Designing a minibinder for the putative L,D-transpeptidase YkuD from Bacillota

Target sequence: MRECCPDSDAGTKFKVVVHTRELRLDVFRDGKLYKSYPVAVGKPETPTPKGEFTIVNKDGTPGPRFGARWLGLSAPHIGIHGTNHPQSIGRAVSEGCVRLYNPDIEELYWMLPIGTPVTII

Starting binder: QPPSYDMSKAEMRRFIETVIRYARNAGDEQGLDTARFMLRLFELYGTLNREEFEGALEIWEKYKPLNQ

The two are predicted to dock like this:
Amino acid sequence: MRECCPDSDAGTKFKVVVHTRELRLDVFRDGKLYKSYPVAVGKPETPTPKGEFTIVNKDGTPGPRFGARWLGLSAPHIGIHGTNHPQSIGRAVSEGCVRLYNPDIEELYWMLPIGTPVTII
Amino acid sequence: QPPSYDMSKAEMRRFIETVIRYARNAGDEQGLDTARFMLRLFELYGTLNREEFEGALEIWEKYKPLNQ
């Protein structure tokens, strides 16, 4: 056993980076790029806020307007969620939230615990 | 009188609870999920943003005639 990590779980650590210019969300697992997803972000008039956030709440049934799942960020009213308008993915069209295809938000919802750091650039 | 985005916090909470009741009474499972989610956002942030309010209003408009 390696003593440099006495963490009782030796658990997997995730980090998310949202690239608002590239319309892409990257998931890092233990510091290595694990998977990338196409996203929609806020339109220029209501941009997705840039900065350092965390996932602070999760909702499994946000209703079809917000798609399959919701991951709330530490920025009020800003979340990473699904959509019932998949044609919006790959565009800067939301009121500030980060949208994913429903199968993609499903993966993130079960993968990412509350407290996961999210950097938006 | 129609609901307004500018209503007080107490009025907004009562509005969301009305929307929950309308969706539940109609058996609209997806609408009920949305309305309950709106209540959780309201409890977390003390308000709804415009997009959230408009989502709740759509449910209210859909079922208001059935609950008059």

All structures and outcomes here come from computer prediction, and none has been measured.

1. Binder Gln30, in helix 2, rests against the target's Pro64. I'm tempted to drop Q30D from the panel. Would that mean missing a better binder? Yes, keep it; it is predicted to bind better and becomes the current lead. Asp30 still meets Pro64, while binder Arg40 gains a hydrogen bond to the backbone of target Thr61 and binder Asp33 loses touch with that threonine. The benefit may come from this small rearrangement.

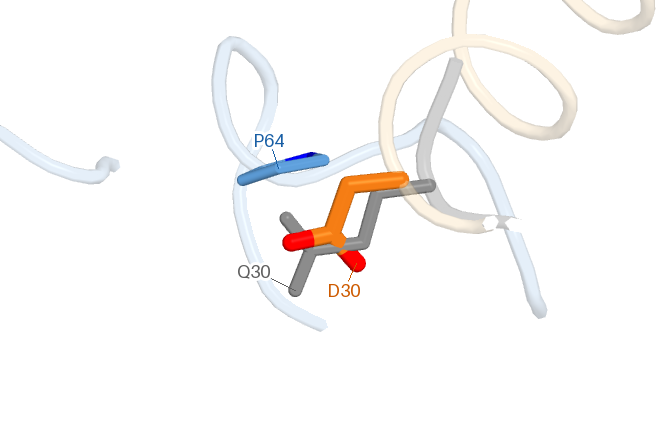
Q30D beside target Pro64, with the old side chain in gray, the new one in orange and target residues in blue. The close-ups each come from a single predicted structure, whose polar contacts are dashed; the discussion ignores those that don't recur across predictions.

2. Binder Phe37, in helix 2, lies against the target's Asp59, Pro62, Phe66 and Trp70. Is F37V a gain or a loss for binding, in your view? Seemingly a large loss, with no reliable binding arrangement predicted. Valine is probably too short to fill the largely nonpolar patch that the ring covers.

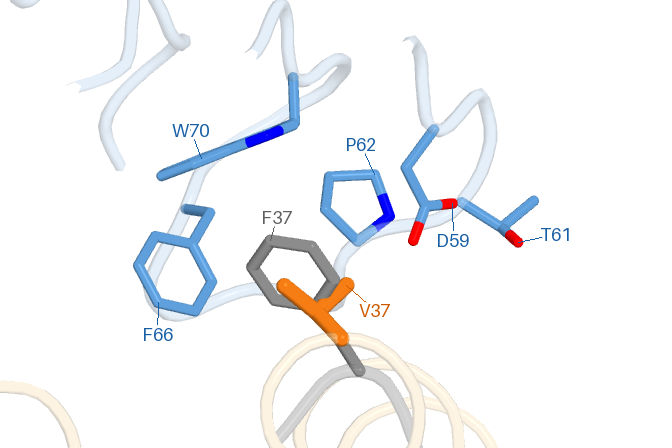
F37V with target Asp59, Thr61, Pro62, Phe66 and Trp70.

3. In helix 2, binder Asp30 meets target Pro64, Thr34 grazes target Pro62 to Pro64, Arg40 bonds with target Asp59 and Thr61, and Tyr45 leans on target Pro76 and His77. What is the expected outcome of D30W, T34H, R40Y and Y45T together? Probably much diminished binding. The complex is too uncertain to show new contacts. Bulkier side chains may crowd the target's proline loop while Thr45 offers less surface, but no edit can be singled out.

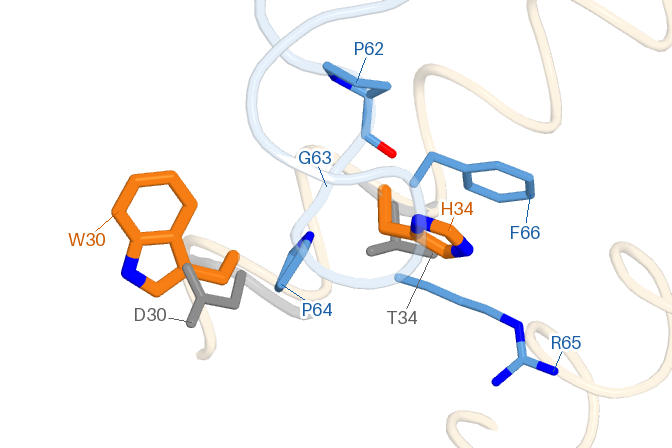
D30W and T34H, laid onto the earlier design's pose, with target Pro62 to Phe66.

4. Binder Leu44 brushes target Asn57. In helix 3, Glu51 touches target Glu95 and forms a salt bridge with Arg99, Glu52 hydrogen-bonds to target His77, and Glu58 pairs with target Arg65. Would skipping L44T, E51W, E52Q and E58Y mean missing a better binder? No, drop this variant; predicted binding declines sharply, and its placement is unclear. Removing so much negative charge opposite the target's arginines is a plausible cause.

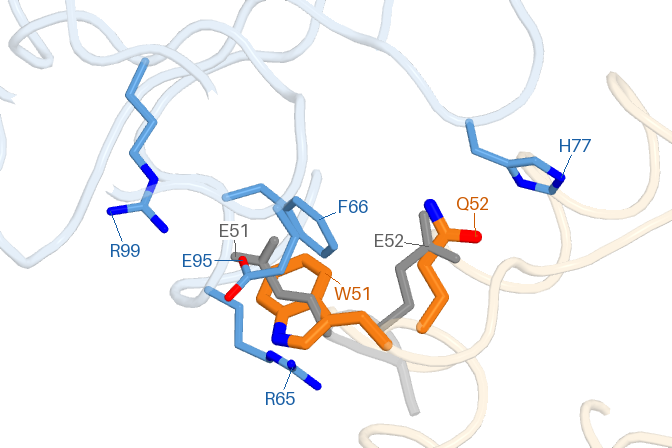
E51W and E52Q with target Arg65, Phe66, His77, Glu95 and Arg99.

5. Binder Met38, in helix 2, sits against target Phe66. Would you call M38R a gain or a loss? Seemingly a heavy loss, as the prediction finds no convincing fit. A long, positively charged side chain may be hard to accommodate beside that nonpolar ring and near the target's own Arg65.

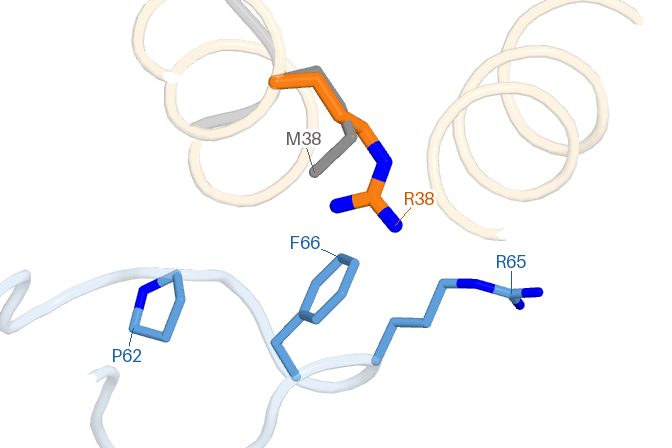
M38R, laid onto the earlier design's pose, with target Pro62, Arg65 and Phe66.

6. The binder's Asp30, Met38, Leu44 and loop residue Asn49 touch the target's Pro64, Phe66, Asn57 (faintly) and His77, respectively. What should we expect from D30Q, M38A, L44K and N49S? Probably improved binding, and the set enters the current lead, undoing round 1's edit. Gln30, Lys44 and Ser49 keep the same partners, while Ala38 has no consistent contact. Binder Asp33 returns to target Thr61, and binder Glu51 reaches target Phe66. Credit cannot be divided, but Met38 appears dispensable, so round 5 more likely reflects a problem with arginine.

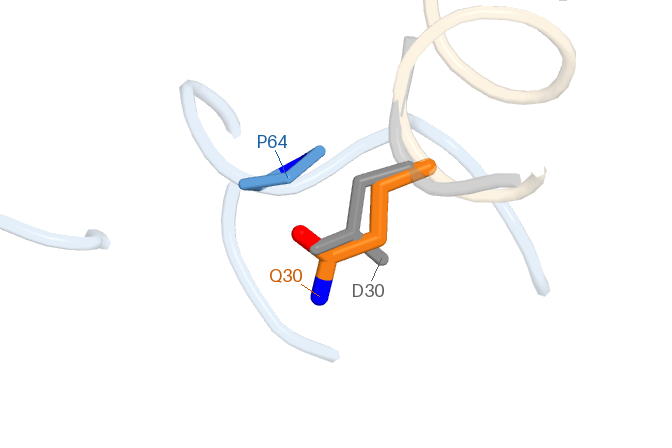
D30Q with target Pro64.

7. Binder Asp33 touches target Thr61, Thr34 skims target Pro62 to Pro64, Arg36 has no lasting partner, and Ser49 meets target His77. Would I miss a better binder by dropping D33G, T34F, R36I and S49N? No; the variant is predicted to bind far worse, with no dependable interface. Glycine could loosen helix 2, and phenylalanine could be too large at position 34, though neither is tested alone.

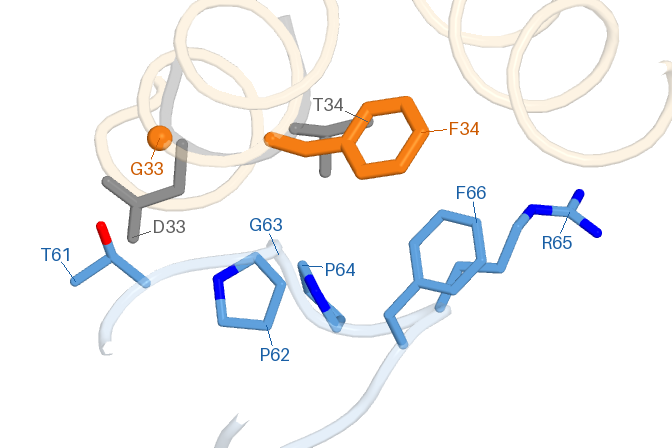
T34F and D33G, laid onto the earlier design's pose, with target Thr61 to Phe66.

8. Binder Arg40 holds target Asp59 and Thr61, and Tyr45 covers target Pro76 and His77. Binder Glu51 now contacts target Arg65, Phe66 and Arg99, and Glu52 target Phe66 and His77. Do R40N, Y45N, E51Y and E52N add up to a gain or a loss? Seemingly a severe loss, leaving the modelled complex unresolved. Giving up salt bridges and an aromatic ring together may weaken too much of the interface at once.

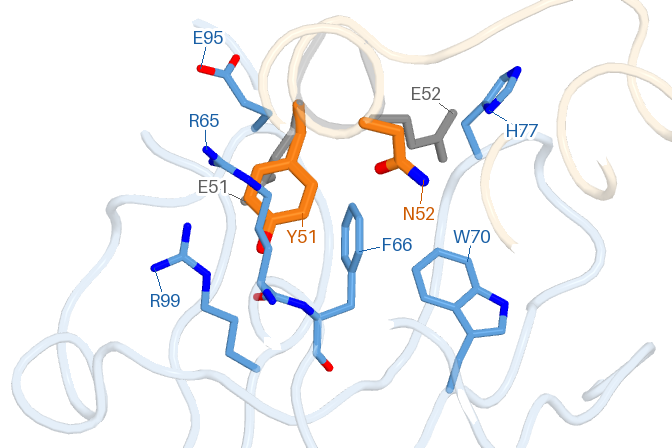
E51Y and E52N, laid onto the earlier design's pose, with target Arg65, Phe66, Trp70, His77, Glu95 and Arg99.

9. Binder Asp33 meets target Thr61, Tyr45 and Ser49 flank target His77, and Glu51 pairs with target Arg99. What is the expected result of D33S, Y45H, S49D and E51Q? Probably much weaker binding, and no trustworthy arrangement emerges. Glutamine keeps glutamate's shape but not its charge, so the lost salt bridge is a suspect, as is the smaller ring at position 45.

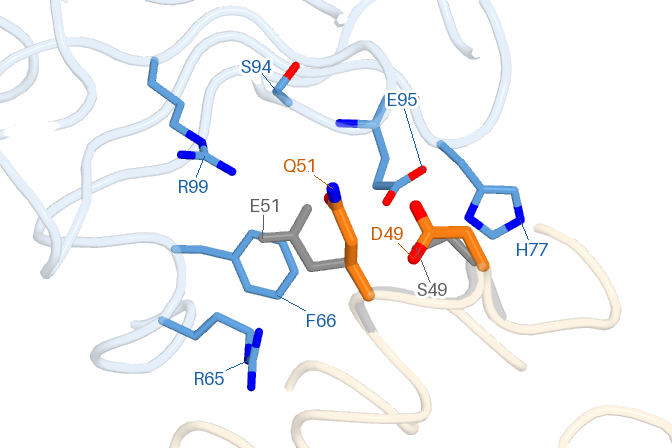
E51Q and S49D, laid onto the earlier design's pose, with target Arg65, Phe66, His77, Ser94, Glu95 and Arg99.

10. Binder Phe37 still spans target Asp59, Pro62, Phe66 and Trp70. If I leave out F37T, do I miss a better binder? No, drop it; computed binding falls steeply, and the binder finds no clear seat. Threonine is about valine's size and more polar. The two results suggest that a short, branched side chain cannot replace this ring.

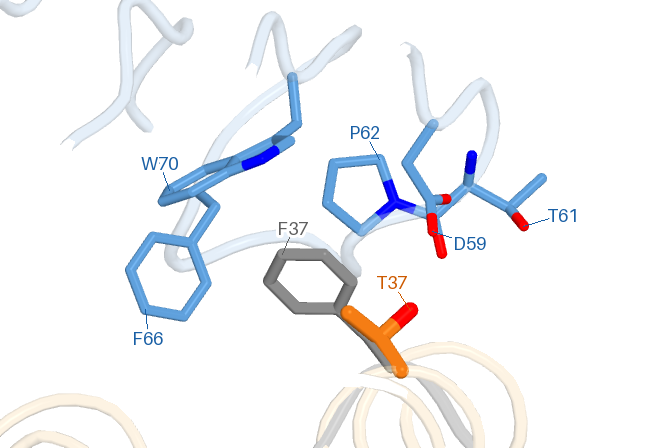
F37T, laid onto the earlier design's pose, with target Asp59, Thr61, Pro62, Phe66 and Trp70.

11. Binder Gln30 rests on target Pro64, Glu51 pairs with target Arg99, and Gly55 grazes target Arg65, the salt-bridge partner of binder Glu58. How do you judge Q30Y, E51K, G55T and E58L, gain or loss? Seemingly a major loss, with the predicted docking in doubt. Lys51 would bring positive charge toward the target's arginines, and Leu58 cannot form a salt bridge, so the charge match probably suffers.

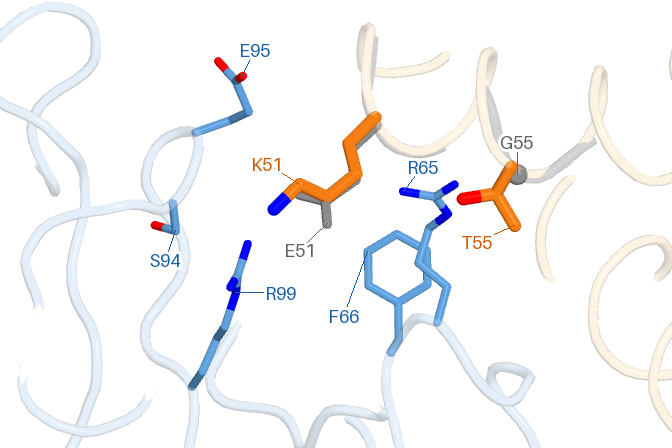
E51K and G55T, laid onto the earlier design's pose, with target Arg65, Phe66, Ser94, Glu95 and Arg99.

12. Binder Arg40 forms a salt bridge with target Asp59 and a hydrogen bond to the backbone of target Thr61. What is the expected outcome of R40N alone? Probably about unchanged binding, and the current lead keeps its arginine. Asn40 only brushes Asp59, so both bonds go at little apparent cost, perhaps because water can take their place. This points to the other edits in round 8.

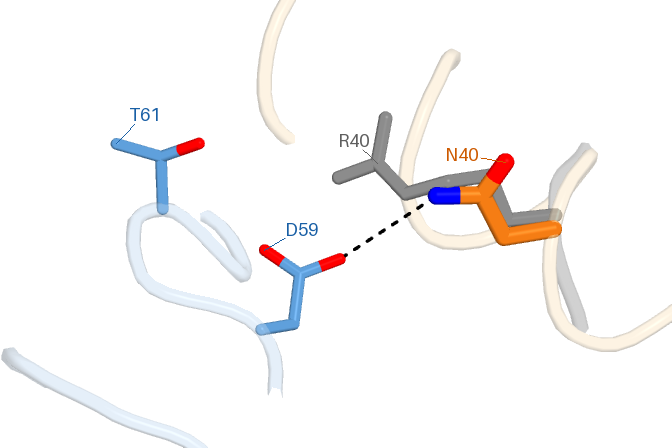
R40N with target Asp59 and Thr61.

13. Binder Glu58, in helix 3, makes a salt bridge with target Arg65. I'm tempted to set E58Y aside. Would I be passing up a better binder? No, drop it; predicted binding declines. Tyr58 finds no stable partner, and binder Asp33 slips off target Thr61. The charge pair seems useful, although this edit alone falls short of explaining the collapse in round 4.

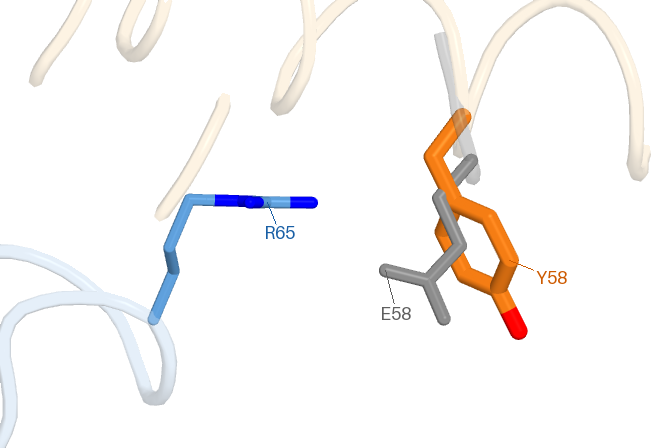
E58Y with target Arg65.

14. Binder Phe37 covers the patch around target Phe66 and Trp70, Leu48 grazes target His77, Glu52 hydrogen-bonds to that histidine, and Glu58 pairs with target Arg65. Are F37M, L48Y, E52V and E58D a gain or a loss together? Seemingly a large loss, with no credible complex predicted. Methionine lacks a flat ring, valine's side chain cannot hydrogen-bond, and aspartate has less reach, so several causes are possible.

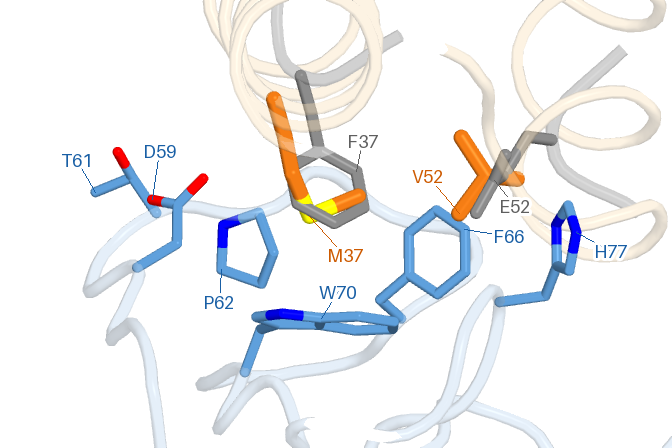
F37M and E52V with target Asp59, Thr61, Pro62, Phe66, Trp70 and His77.

15. Binder Lys44 and Glu54 lightly touch target Asn57 and Arg65, respectively, while Glu51 and Glu52 bond with target Arg99 and His77. What do you expect of K44I, E51Q, E52S and E54L? Probably greatly diminished binding, and the contacts cannot be read with confidence. Helix 3 again loses negative charge facing the target's arginines, which is a likely but unisolated cause.

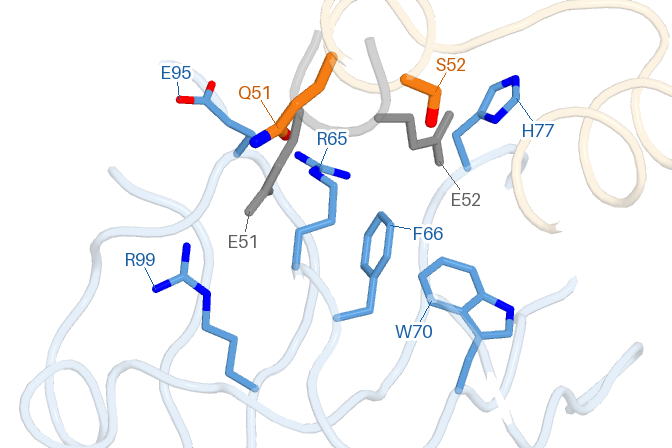
E51Q and E52S with target Arg65, Phe66, Trp70, His77, Glu95 and Arg99.

16. Binder Leu41, in helix 2, touches target Trp70 in the starting design but has no steady partner in the current lead. Would dropping L41M mean missing a better binder? Yes, keep it; it is predicted to bind better and joins the current lead. Met41 nestles against target Trp70 and His77, although binder Asp33 leaves target Thr61. The longer, flexible side chain probably reaches these rings more easily than branched leucine does.

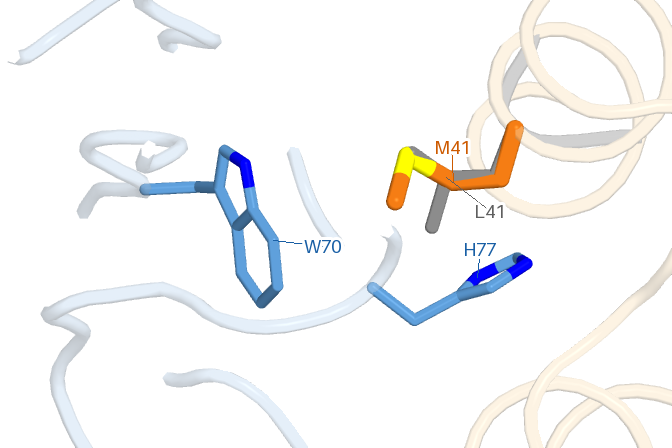
L41M with target Trp70 and His77.

17. Binder Tyr5, in a loop, and Gly31, in helix 2, make no regular target contact, while Gln30 meets target Pro64 and Gly55 skims target Arg65. Would you count Y5L, Q30D, G31A and G55A as a gain or a loss? Seemingly a gain, and all are carried forward. Ala55 now presses against Arg65, Asp30 stays on Pro64, and Leu5 and Ala31 remain without steady partners. Alanine may also firm up both helices, and Q30D is favorable alone in round 1, but the shares here are unknown.

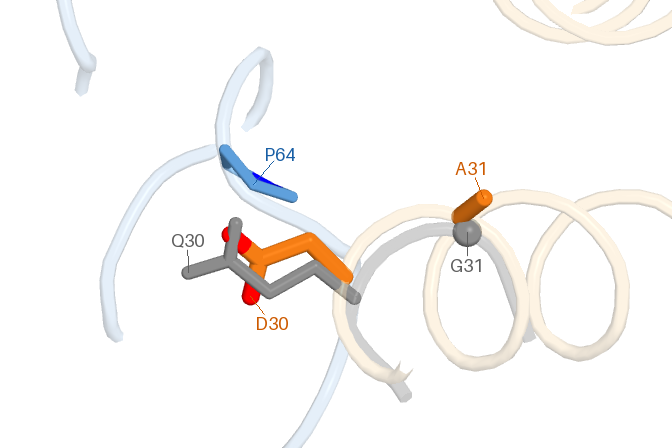
Q30D and G31A with target Pro64.

The best design overall comes from round 17. It carries Y5L, Q30D, G31A, M38A, L41M, L44K, N49S and G55A, has a confidently modelled interface, and is predicted to bind far better than the starting binder.

Final binder: QPPSLDMSKAEMRRFIETVIRYARNAGDEDALDTARFALRMFEKYGTLSREEFEAALEIWEKYKPLNQ

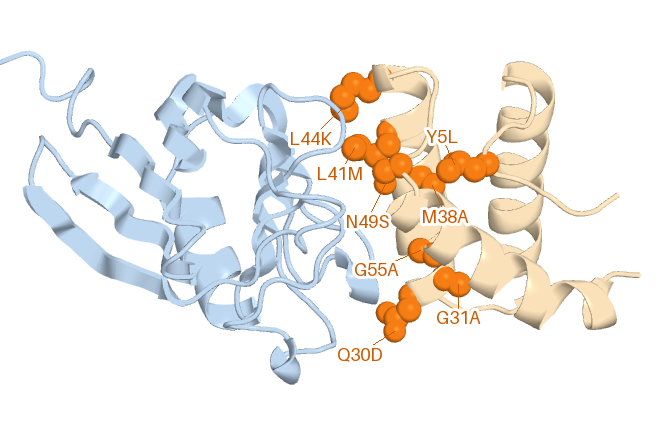
The whole final complex, with the target in pale blue, the binder in pale orange and side chains that differ from the start as orange spheres.

What does this target want from a binder? The predictions favor phenylalanine at binder position 37, covering target Pro62, Phe66 and Trp70, and methionine at 41, against Trp70. They also favor an acidic helix 3. In the final model, binder Glu51 pairs with target Arg99, Glu52 hydrogen-bonds to target His77, and Glu54 and Glu58 pair with target Arg65, which also meets binder Ala55. Of these glutamates, only Glu58 is tested alone. Binder Tyr45, on target Pro76 and His77, looks worth keeping, though that evidence also comes from combined edits.

Near target Pro64, the predictions lean toward aspartate at binder position 30, while position 38 tolerates alanine in combination and Arg40 appears replaceable by asparagine. They argue against short, branched residues at 37, arginine at 38 and tyrosine at 58 and, less directly, against bulky rings at 30 and 34 or stripping negative charge from helix 3.